# Shaping a helical minibinder against a lotus protein

The starting design is an 84-residue minibinder that lays its second helix across the target, a polygalacturonase inhibitor-like protein from Nelumbo nucifera. Nothing here is measured in a lab: the structures and the effect of every change are computed predictions.

Target sequence: MLYSNKLTGTIPDSFGSFKDGEYGGFTLDLSHNQLSGGIPTSINVSSIDLSHNKLSGDASMLLRENGAAEWIYLSHNQLDFDLTKVKFPKKIKVLDLSHNQIHGNIPKQLINKLDLESMDLSYNQLCGKILFGGNVQKMGAKSFAHNRCLCGHHSRTSANKPVCMQ

Starting binder sequence: MDFVEEIKKVLDEVMEAVESTPPEKNPKWTELKQMLELMYVNLQKQLERFERQSDPKRKEKMKEFIEKHLEKFLNLYEEFKKQN

In silico complex, binder last:
């Protein structure tokens, strides 16, 4: 195995030839390497694991509403973009953006409109209110922890009072 | 030799040849080498996923995917060789 956990450099734009998702469950998996630079906007596959690299910049095009994404693993990188206006594909099932530098507010879509199996936004720079929604209850508080200024509403088990995390 | 072992052998032989090739000074050579490295890593991970898959229908589709991308990998290697 010539490149186990050692692959460095950037992902070139021409790498987008991996758009082929016709059989369902295609995985682009370059995780646990030392890849740097941005994620090419040309990548459009259903299953993507780029976790545990040194990738930076804006991943929003990978998450675009008309894209193929269903299983997205981008944790433990240096991604830095505004999540506020990102629109996600309706068929998205897994979204792991944890351990990055992502900022802005959590879009209502992630809270109320998507049938997510798993979501993790922890360890980022997110702010704003965490709106009530099925995904908040389903994923739990840990999925939002360790952000800059997220505020949530407590359930009916105690005081119904927003708590803002600093 | 089973499917996984045969593919791994082809991938390793190509990348050994790629790594033995003296560097060229042009950006095309550099990009092709990087693409081959990325495709190698991805295909190796897809072979690992294939071995863990227990559903015969999914394994057959994964095999088709691996074969298509192996063909793309080999075509890219032919383009790489043309840079010398």
């Amino acid at each position: 195995m010539l490149y186990s956990n050692k692959l460095t450099g950037t992902i070139p734009d021409s790498f987008g030839s991996f758009k082929d998702g016709e059989y369902g469950g295609f995985t682009l998996d370059l995780s646990h390497n030392q890849l740097s630079g941005g994620i090419p906007t040309s990548i459009n596959v259903s299953s993507i694991d780029l976790s545990h690299n040194k990738l930076s910049g804006d991943a929003s095009m990978l998450l675009r509403e008309n894209g193929a994404a269903e299983w997205i693993y981008l944790s433990h990188n240096q991604l830095d973009f505004d999540l506020t206006k990102v629109k996600f594909p309706k068929k998205i099932k897994v979204l792991d953006l944890s351990h990055n530098q992502i900022h802005g507010n959590i879009p209502k879509q992630l809270i109320n409109k998507l049938d997510l199996e798993s979501m993790d936004l922890s360890y980022n720079q997110l702010c704003g209110k965490i709106l009530f929604g099925g995904n908040v209850q389903k994923m739990g508080a840990k999925s939002f922890a360790h952000n800059r200024c997220l505020c949530g509403h407590h359930s009916r088990t105690s005081a119904n009072k927003p708590v803002c995390m600093q | 030799m089973d499917f996984v072992e045969e593919i791994k052998k082809v991938l390793d032989e190509v990348m050994e040849a790629v790594e033995s090739t003296p560097p060229e000074k042009n950006p095309k050579w550099t990009e092709l080498k990087q693409m081959l490295e990325l495709m190698y890593v991805n295909l190796q991970k897809q072979l690992e996923r294939f071995e863990r898959q227990s559903d015969p229908k999914r394994k057959e589709k994964m095999k088709e995917f691996i074969e298509k991308h192996l063909e793309k990998f080999l075509n890219l290697y032919e383009e790489f060789k043309k840079q010398n």

On helix 2, binder Leu38 sits among target Leu7, Ile11, Pro12, Phe15, Leu30 and Leu35, while binder Gln34, Asn42, Lys45 and Gln46 hydrogen-bond to the target's backbone. Helix 1 touches target Tyr3, and helix 3 meets target Phe18, Tyr23 and Phe26.

Each trial changes the best design so far, called the parent. Residues belong to the binder unless marked as the target's.

## The target's strand and nearby aromatic rings

Trial 1. If the N42D+K45L variant were made, would it be predicted to lose grip on the target?

Result: Yes, its predicted grip loosens greatly. Asn42 rests on target Leu28 and hydrogen-bonds to the backbone of target Asp29, whereas Asp42 forms a salt bridge with target Lys19. Leu45 still touches target Asp29 but loses lysine's bond to the backbone of target Ser31. Neither new side chain can donate a hydrogen bond, which may explain the loss.

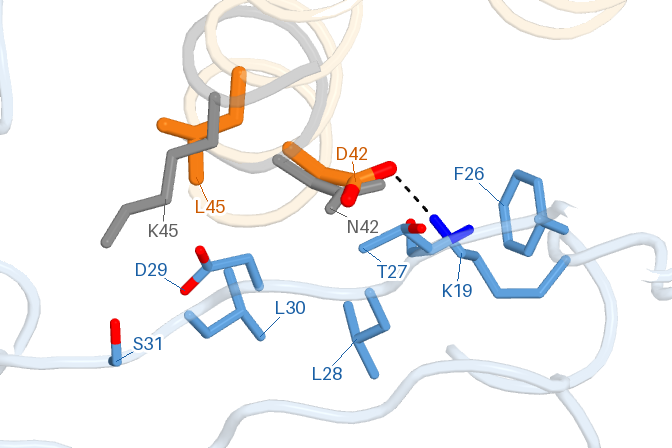
N42D+K45L is shown with old side chains in gray, new ones in orange, and target residues, including Lys19, Asp29 and Ser31, in blue. In every panel, a dashed line is a polar contact in that particular model; some don't hold up in repeat predictions, and the text doesn't count them.

Trial 2. Compare R58T+H69Q with the parent: which is predicted to bind more tightly?

Result: The variant, which becomes the parent. His69 lies against target Phe18; Gln69 meets target Tyr23 instead, and Asn42 gains a hydrogen bond to that tyrosine. Position 58 has no lasting target contact either way. Engaging target Tyr23 may help, though neither change is tested alone.

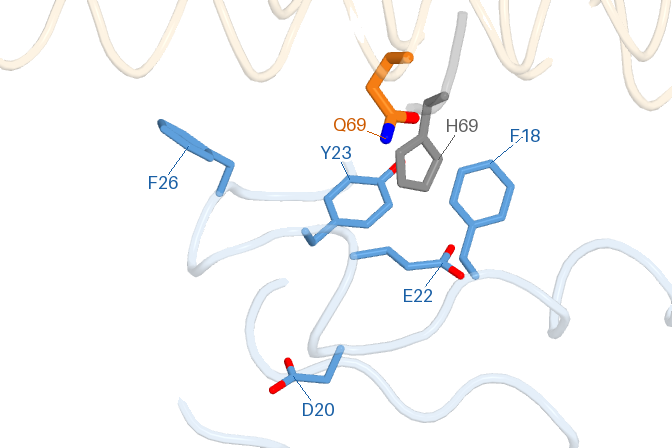
H69Q is shown with target Phe18, Tyr23 and Phe26.

## The target's N-terminal edge

Trial 3. Judge E37V+Y40E+V41I+Q44K: does predicted binding drop?

Result: Yes, it drops sharply. Glu40 gives up tyrosine's contacts with target Met1, Leu2 and Tyr3, and Lys44 loses target Met1. Val37 keeps target Leu7 but leaves Tyr3, while Ile41 moves from target Leu30 to Leu7. Helix 1 also releases target Tyr3.

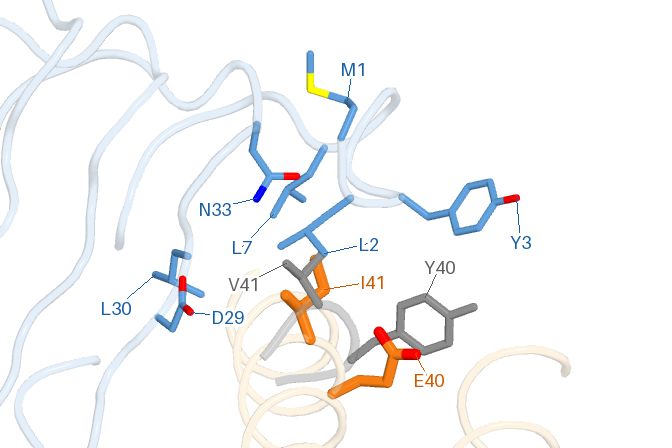
V41I and Y40E appear beside target Met1, Leu2, Tyr3, Leu7 and Leu30.

Trial 4. Were the binder to carry E37Q+Y40R, how would it be expected to fare against the target?

Result: Likely better than the parent, and both changes carry forward. Gln37 keeps target Leu7 but leaves Tyr3, and Arg40 loses tyrosine's hold on the target's first residues. Meanwhile Lys61, Phe65 and Gln69 gain contacts with target Tyr23, Gly21 and Phe18, respectively. The contacts do not clearly explain the gain, but Tyr40 appears dispensable.

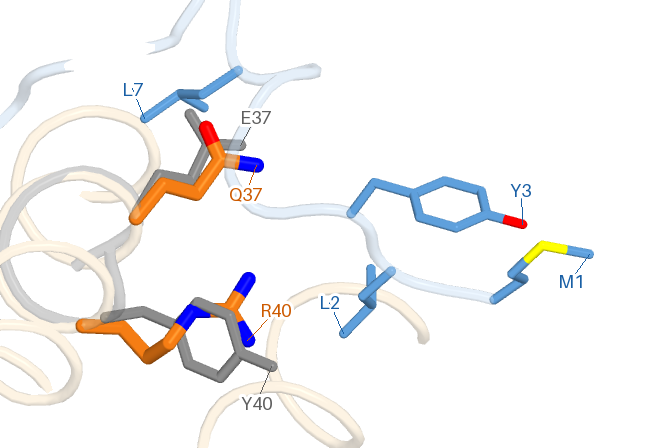
Y40R and E37Q appear beside target Met1, Leu2, Tyr3 and Leu7.

## The hydrophobic patch and its polar border

Trial 5. Would R40Q+N42S+K45M+K61R loosen the modelled grip?

Result: Yes, considerably. The shorter Ser42 keeps the bond to target Asp29's backbone but loses asparagine's contacts with target Thr27 and Leu28. Met45 stays on target Asp29, Arg61 leaves target Tyr23, and position 40 remains unengaged. A poorer fit along the strand may contribute.

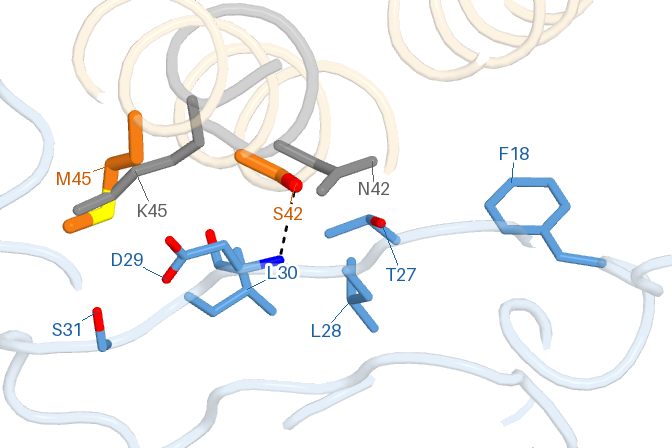
N42S and K45M are drawn with target Thr27, Leu28 and Asp29.

Trial 6. Compare Q34E+L38Y with the parent: which has the tighter predicted binding?

Result: The parent, by far. Glu34 lacks glutamine's amide donor and loses the bonds to the backbone of target Thr8 and Thr10. Tyr38 bonds to target Thr10's backbone but gives up leucine's contacts with target Ile11 and Leu30, suggesting that the ring fits this patch poorly.

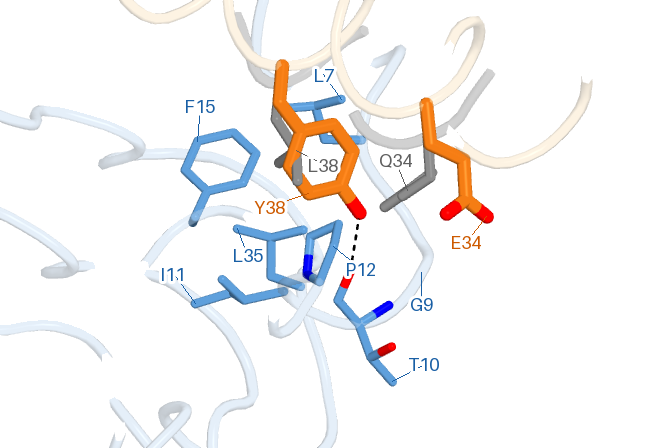
L38Y and Q34E are drawn with target Thr10, Ile11, Pro12 and Phe15.

Trial 7. Judge V41K+K45H: does computed binding fall?

Result: Yes, steeply. In the parent, Val41 touches target Leu30 and Lys45 touches target Asp29. The variant cannot be placed reliably, so its contacts are unknown. Putting a charge against a leucine is a plausible cost.

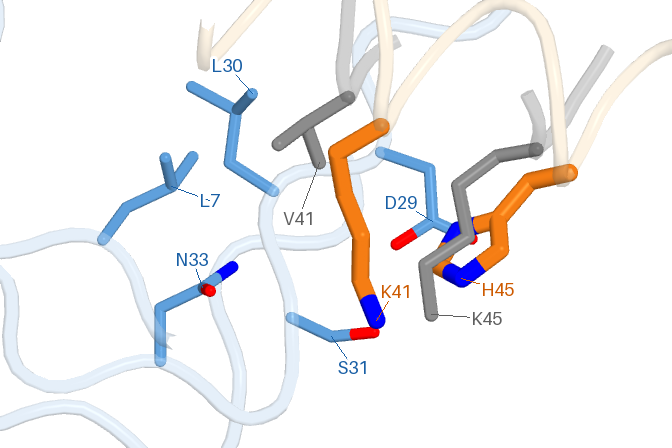
V41K+K45H is shown near target Leu7, Asp29 and Leu30.

Trial 8. With L38H+Q46D, how would the binder be expected to fare?

Result: Likely far worse than the parent, with no dependable placement. Leu38 fills the hydrophobic patch, and Gln46 bonds to target Tyr23 and the backbone of target Phe26 and Thr27. Polar histidine and short, charged aspartate probably suit these roles poorly.

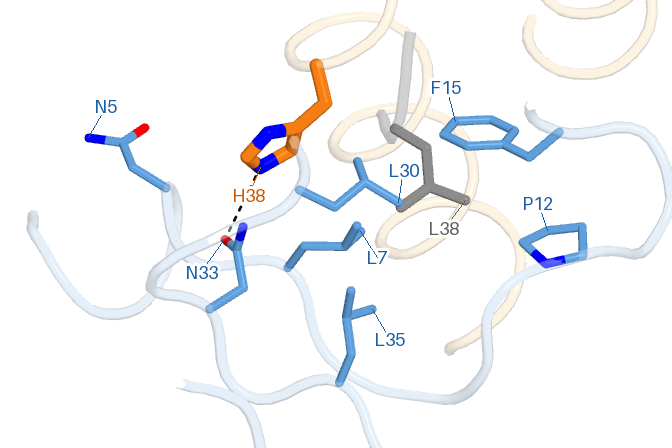
L38H is shown among target Leu7, Phe15, Leu30 and Leu35.

Trial 9. Would M35Y+Q46H+R49H+K61R be predicted to lose grip?

Result: Yes, a great deal. The changes replace Met35 on target Pro12 and Ser14, the backbone-bonding Gln46, Arg49 with its salt bridge to target Asp29, and Lys61 on target Tyr23. The variant's position is too uncertain to show which matters.

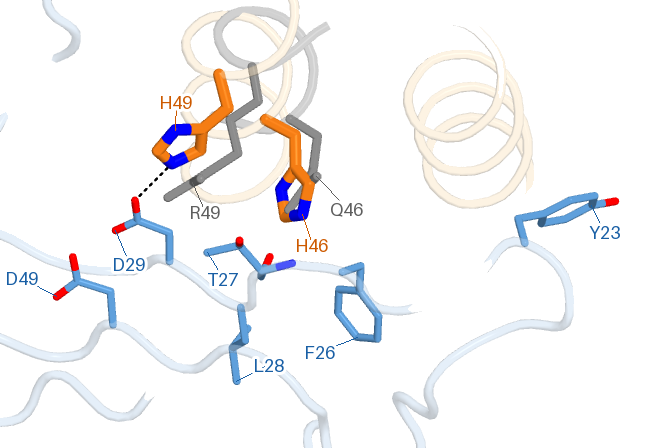
Q46H and R49H appear with target Tyr23, Phe26, Thr27 and Asp29.

Trial 10. Which is modelled to bind more tightly, E31A+L38Y+K45N+K61F or the parent?

Result: The parent, by a wide margin. Alanine cannot reproduce Glu31's hydrogen bond to target Ser14, and the lysines touching target Asp29 and Tyr23 are replaced. Tyr38 again accompanies a loss, but no trustworthy arrangement emerges to explain it.

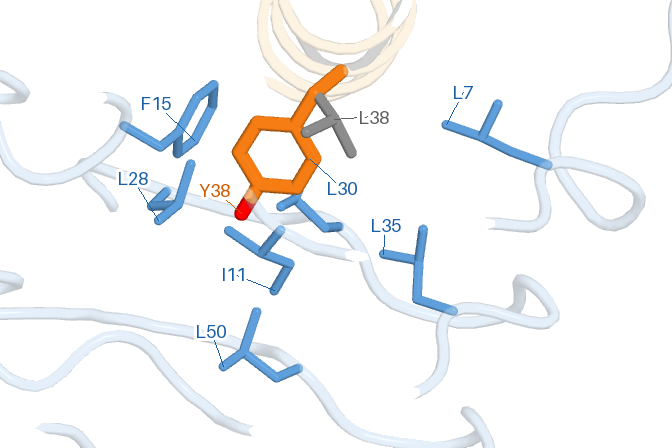
L38Y is laid onto the parent's pose among target Leu7, Ile11, Phe15 and Leu30.

Trial 11. Judge M35S+N42R: does predicted binding decline?

Result: Yes, heavily, and the new contacts are uncertain. Serine offers target Pro12 less nonpolar surface than methionine does, and arginine may be too long for Asn42's place against the backbone of target Thr27 and Asp29.

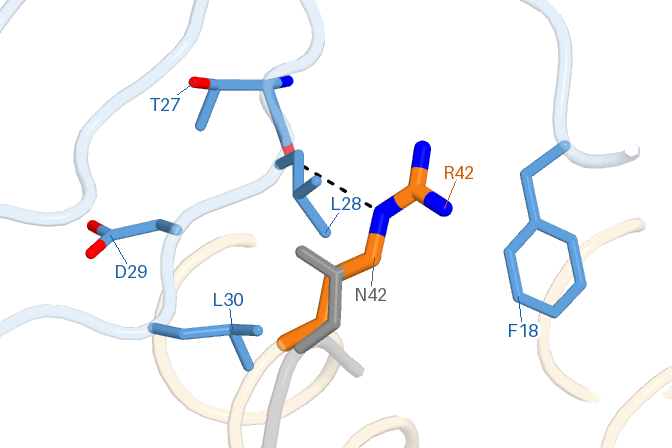
N42R is drawn beside target Thr27, Leu28 and Asp29.

## Around the target's phenylalanines and strand

Trial 12. Were the binder to carry E31R+M39R+R40I+F65Y, how would its predicted binding compare?

Result: Likely worse than the parent's. Arg31 only grazes target Ser14, losing glutamate's hydrogen bond, and Tyr65 trades target Gly21, Tyr23 and Thr27 for Phe26. Arg39 stays on target Phe18. Ile40 and Glu19 pick up target Tyr3, apparently without making up the difference.

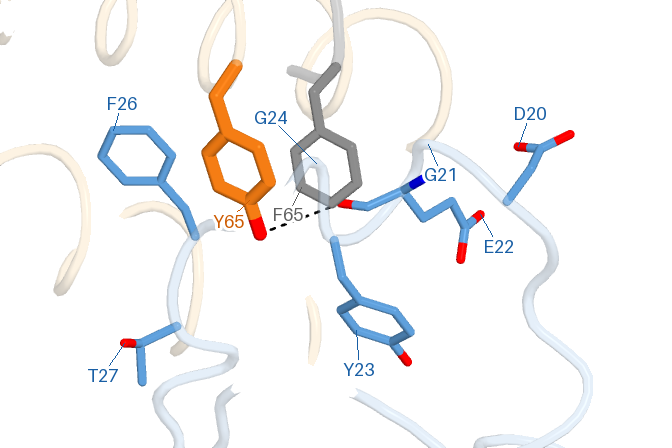
F65Y is drawn beside target Gly21, Tyr23, Phe26 and Thr27.

Trial 13. If K8Q+M35V+M39H+K45H were made, would its modelled grip loosen?

Result: No, the modelled grip tightens, and this becomes the parent. Val35 keeps target Pro12 and exchanges Ser14 for Phe15. His39 reaches target Phe15 as well as Phe18. His45 stays on target Asp29 and adds a bond to target Ser31's backbone, while position 8 remains out of contact. Asn42 and Gln69 also gain bonds to target Tyr23. Both packing and hydrogen bonding may contribute. The presence of His45 here casts suspicion on Lys41 in trial 7.

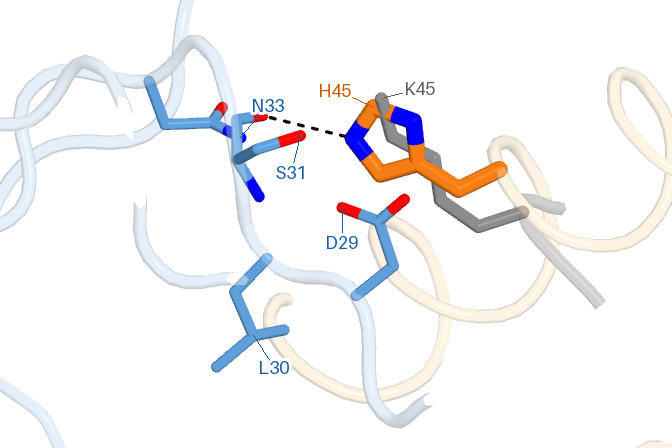
K45H is shown with target Asp29, Leu30, Ser31 and Asn33.

Trial 14. Compare Q37M+R49Y+Q69M+L76M with the parent: which is predicted to hold more tightly?

Result: The parent. Tyr49 replaces the salt bridge to target Asp29 with a hydrogen bond and packing, and Met69 touches target Tyr23 without glutamine's hydrogen bond. Met37 keeps target Leu7, and Met76 newly reaches target Phe18. The added packing seems not to repay the lost polar interactions.

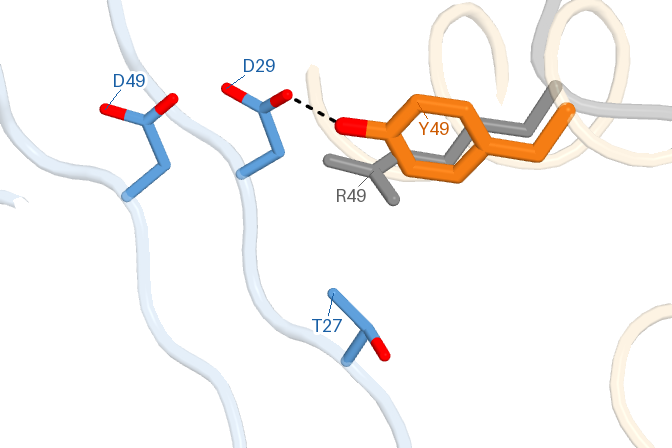
R49Y is shown with target Thr27, Asp29 and Asp49.

Trial 15. Judge E31L+L38F: does computed binding drop?

Result: Yes, markedly, and the variant has no reliable position on the target. Leu31 cannot make glutamate's bond to target Ser14. Phe38 is nonpolar like leucine, but its rigid ring may be the wrong shape for the patch.

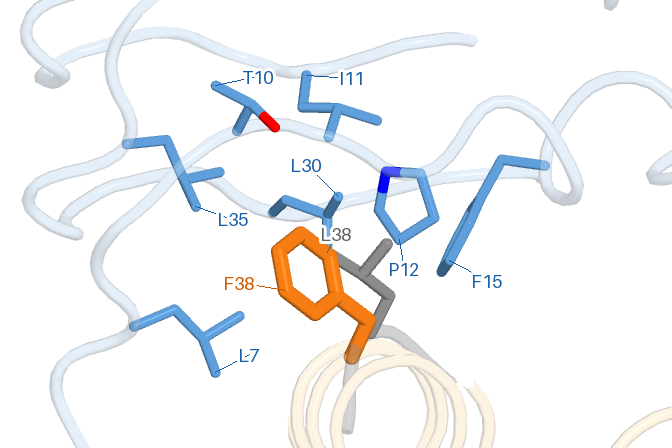
L38F appears among target Leu7, Ile11, Phe15, Leu30 and Leu35.

Trial 16. With V35L+K72L, how would the binder be expected to fare?

Result: Likely much worse than the parent. Leu35 touches target Pro12 and Phe15, as valine does. Leu72 loses lysine's salt bridge to target Glu22, and Asn42 and Gln69 lose their bonds to target Tyr23. Release of this loop is a plausible cause, though extra bulk at position 35 may also matter.

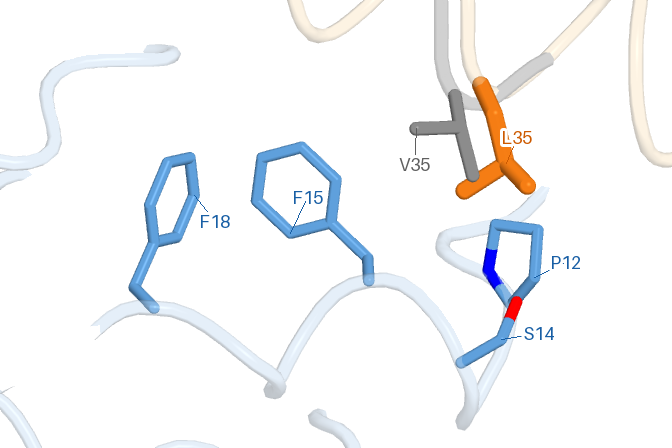
V35L appears beside target Pro12, Ser14, Phe15 and Phe18.

## Between target Leu7 and Leu30

Trial 17. Would V41Q+L76F be predicted to lose grip?

Result: Yes, substantially. Gln41 leaves target Leu7 and Leu30 to hydrogen-bond with target Asn33, and Phe76 makes a new contact with target Ser14. The binder shifts, with Glu31 losing target Pro12 and Ser14, and Leu38 losing target Ile11. Either change could drive the movement.

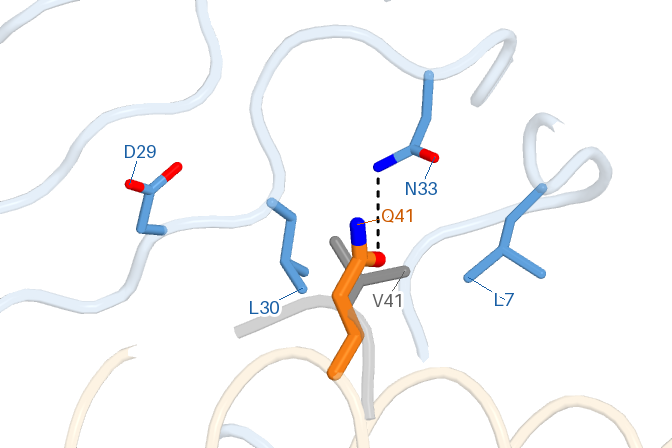
V41Q is drawn with target Leu7, Leu30 and Asn33.

Trial 18. Compare V41F+M62Q with the parent: which has the tighter computed binding?

Result: The parent, by a large margin. Phe41 keeps target Leu7 and Leu30 and adds target Asn33, but Gln37 and Leu38 lose target Leu7, suggesting that the ring crowds its neighbours. Gln62 also gives up methionine's contact with target Phe26.

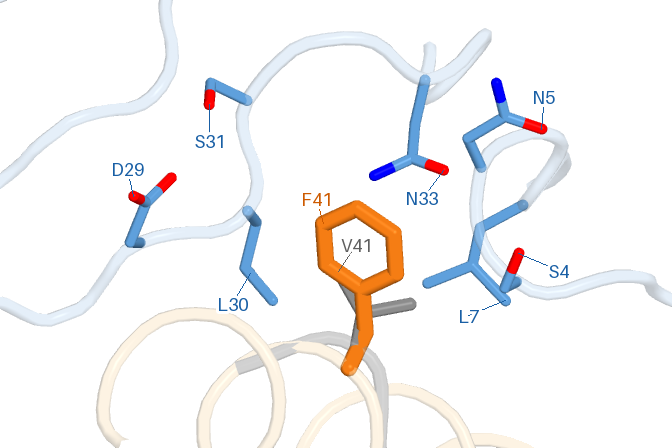
V41F is drawn with target Leu7, Leu30 and Asn33.

## The whole interface

The best design comes from trial 13 and is predicted to bind far better than the start, with a confidently modelled interface. It carries K8Q+M35V+E37Q+M39H+Y40R+K45H+R58T+H69Q.

Final binder sequence: MDFVEEIQKVLDEVMEAVESTPPEKNPKWTELKQVLQLHRVNLQHQLERFERQSDPKTKEKMKEFIEKQLEKFLNLYEEFKKQN

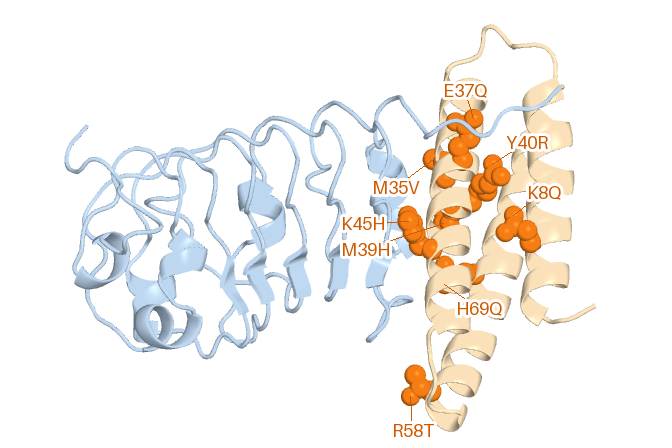
The final complex shows the target in pale blue, the binder in pale orange, and side chains that differ from the start as orange spheres.

Because every trial combines changes, preferences at single positions are inferences. The predictions favor a compact aliphatic centre on helix 2: Leu38 in the hydrophobic patch, Val41 against target Leu7 and Leu30, and Val35 against target Pro12 and Phe15. Beside it, the ring of His39 covers target Phe15 and Phe18.

Around that centre, they favor side chains able to donate hydrogen bonds to the target's backbone: Gln34, Asn42, His45 and Gln46. Charged residues sit at the rim, with Glu31 bonding to target Ser14, Arg49 pairing with target Asp29, and Lys72 with target Glu22. Helix 3 offers nonpolar Met62 and Phe65 to target Phe26, and the amide of Gln69 to target Tyr23. Contact with the target's first three residues appears optional.

The predictions disfavor designs with rings at position 38, larger or polar side chains at 41, replacements for Asn42, or acids in place of the backbone-binding amides. They also disfavor variants that trade the rim's salt bridges for more hydrophobic side chains.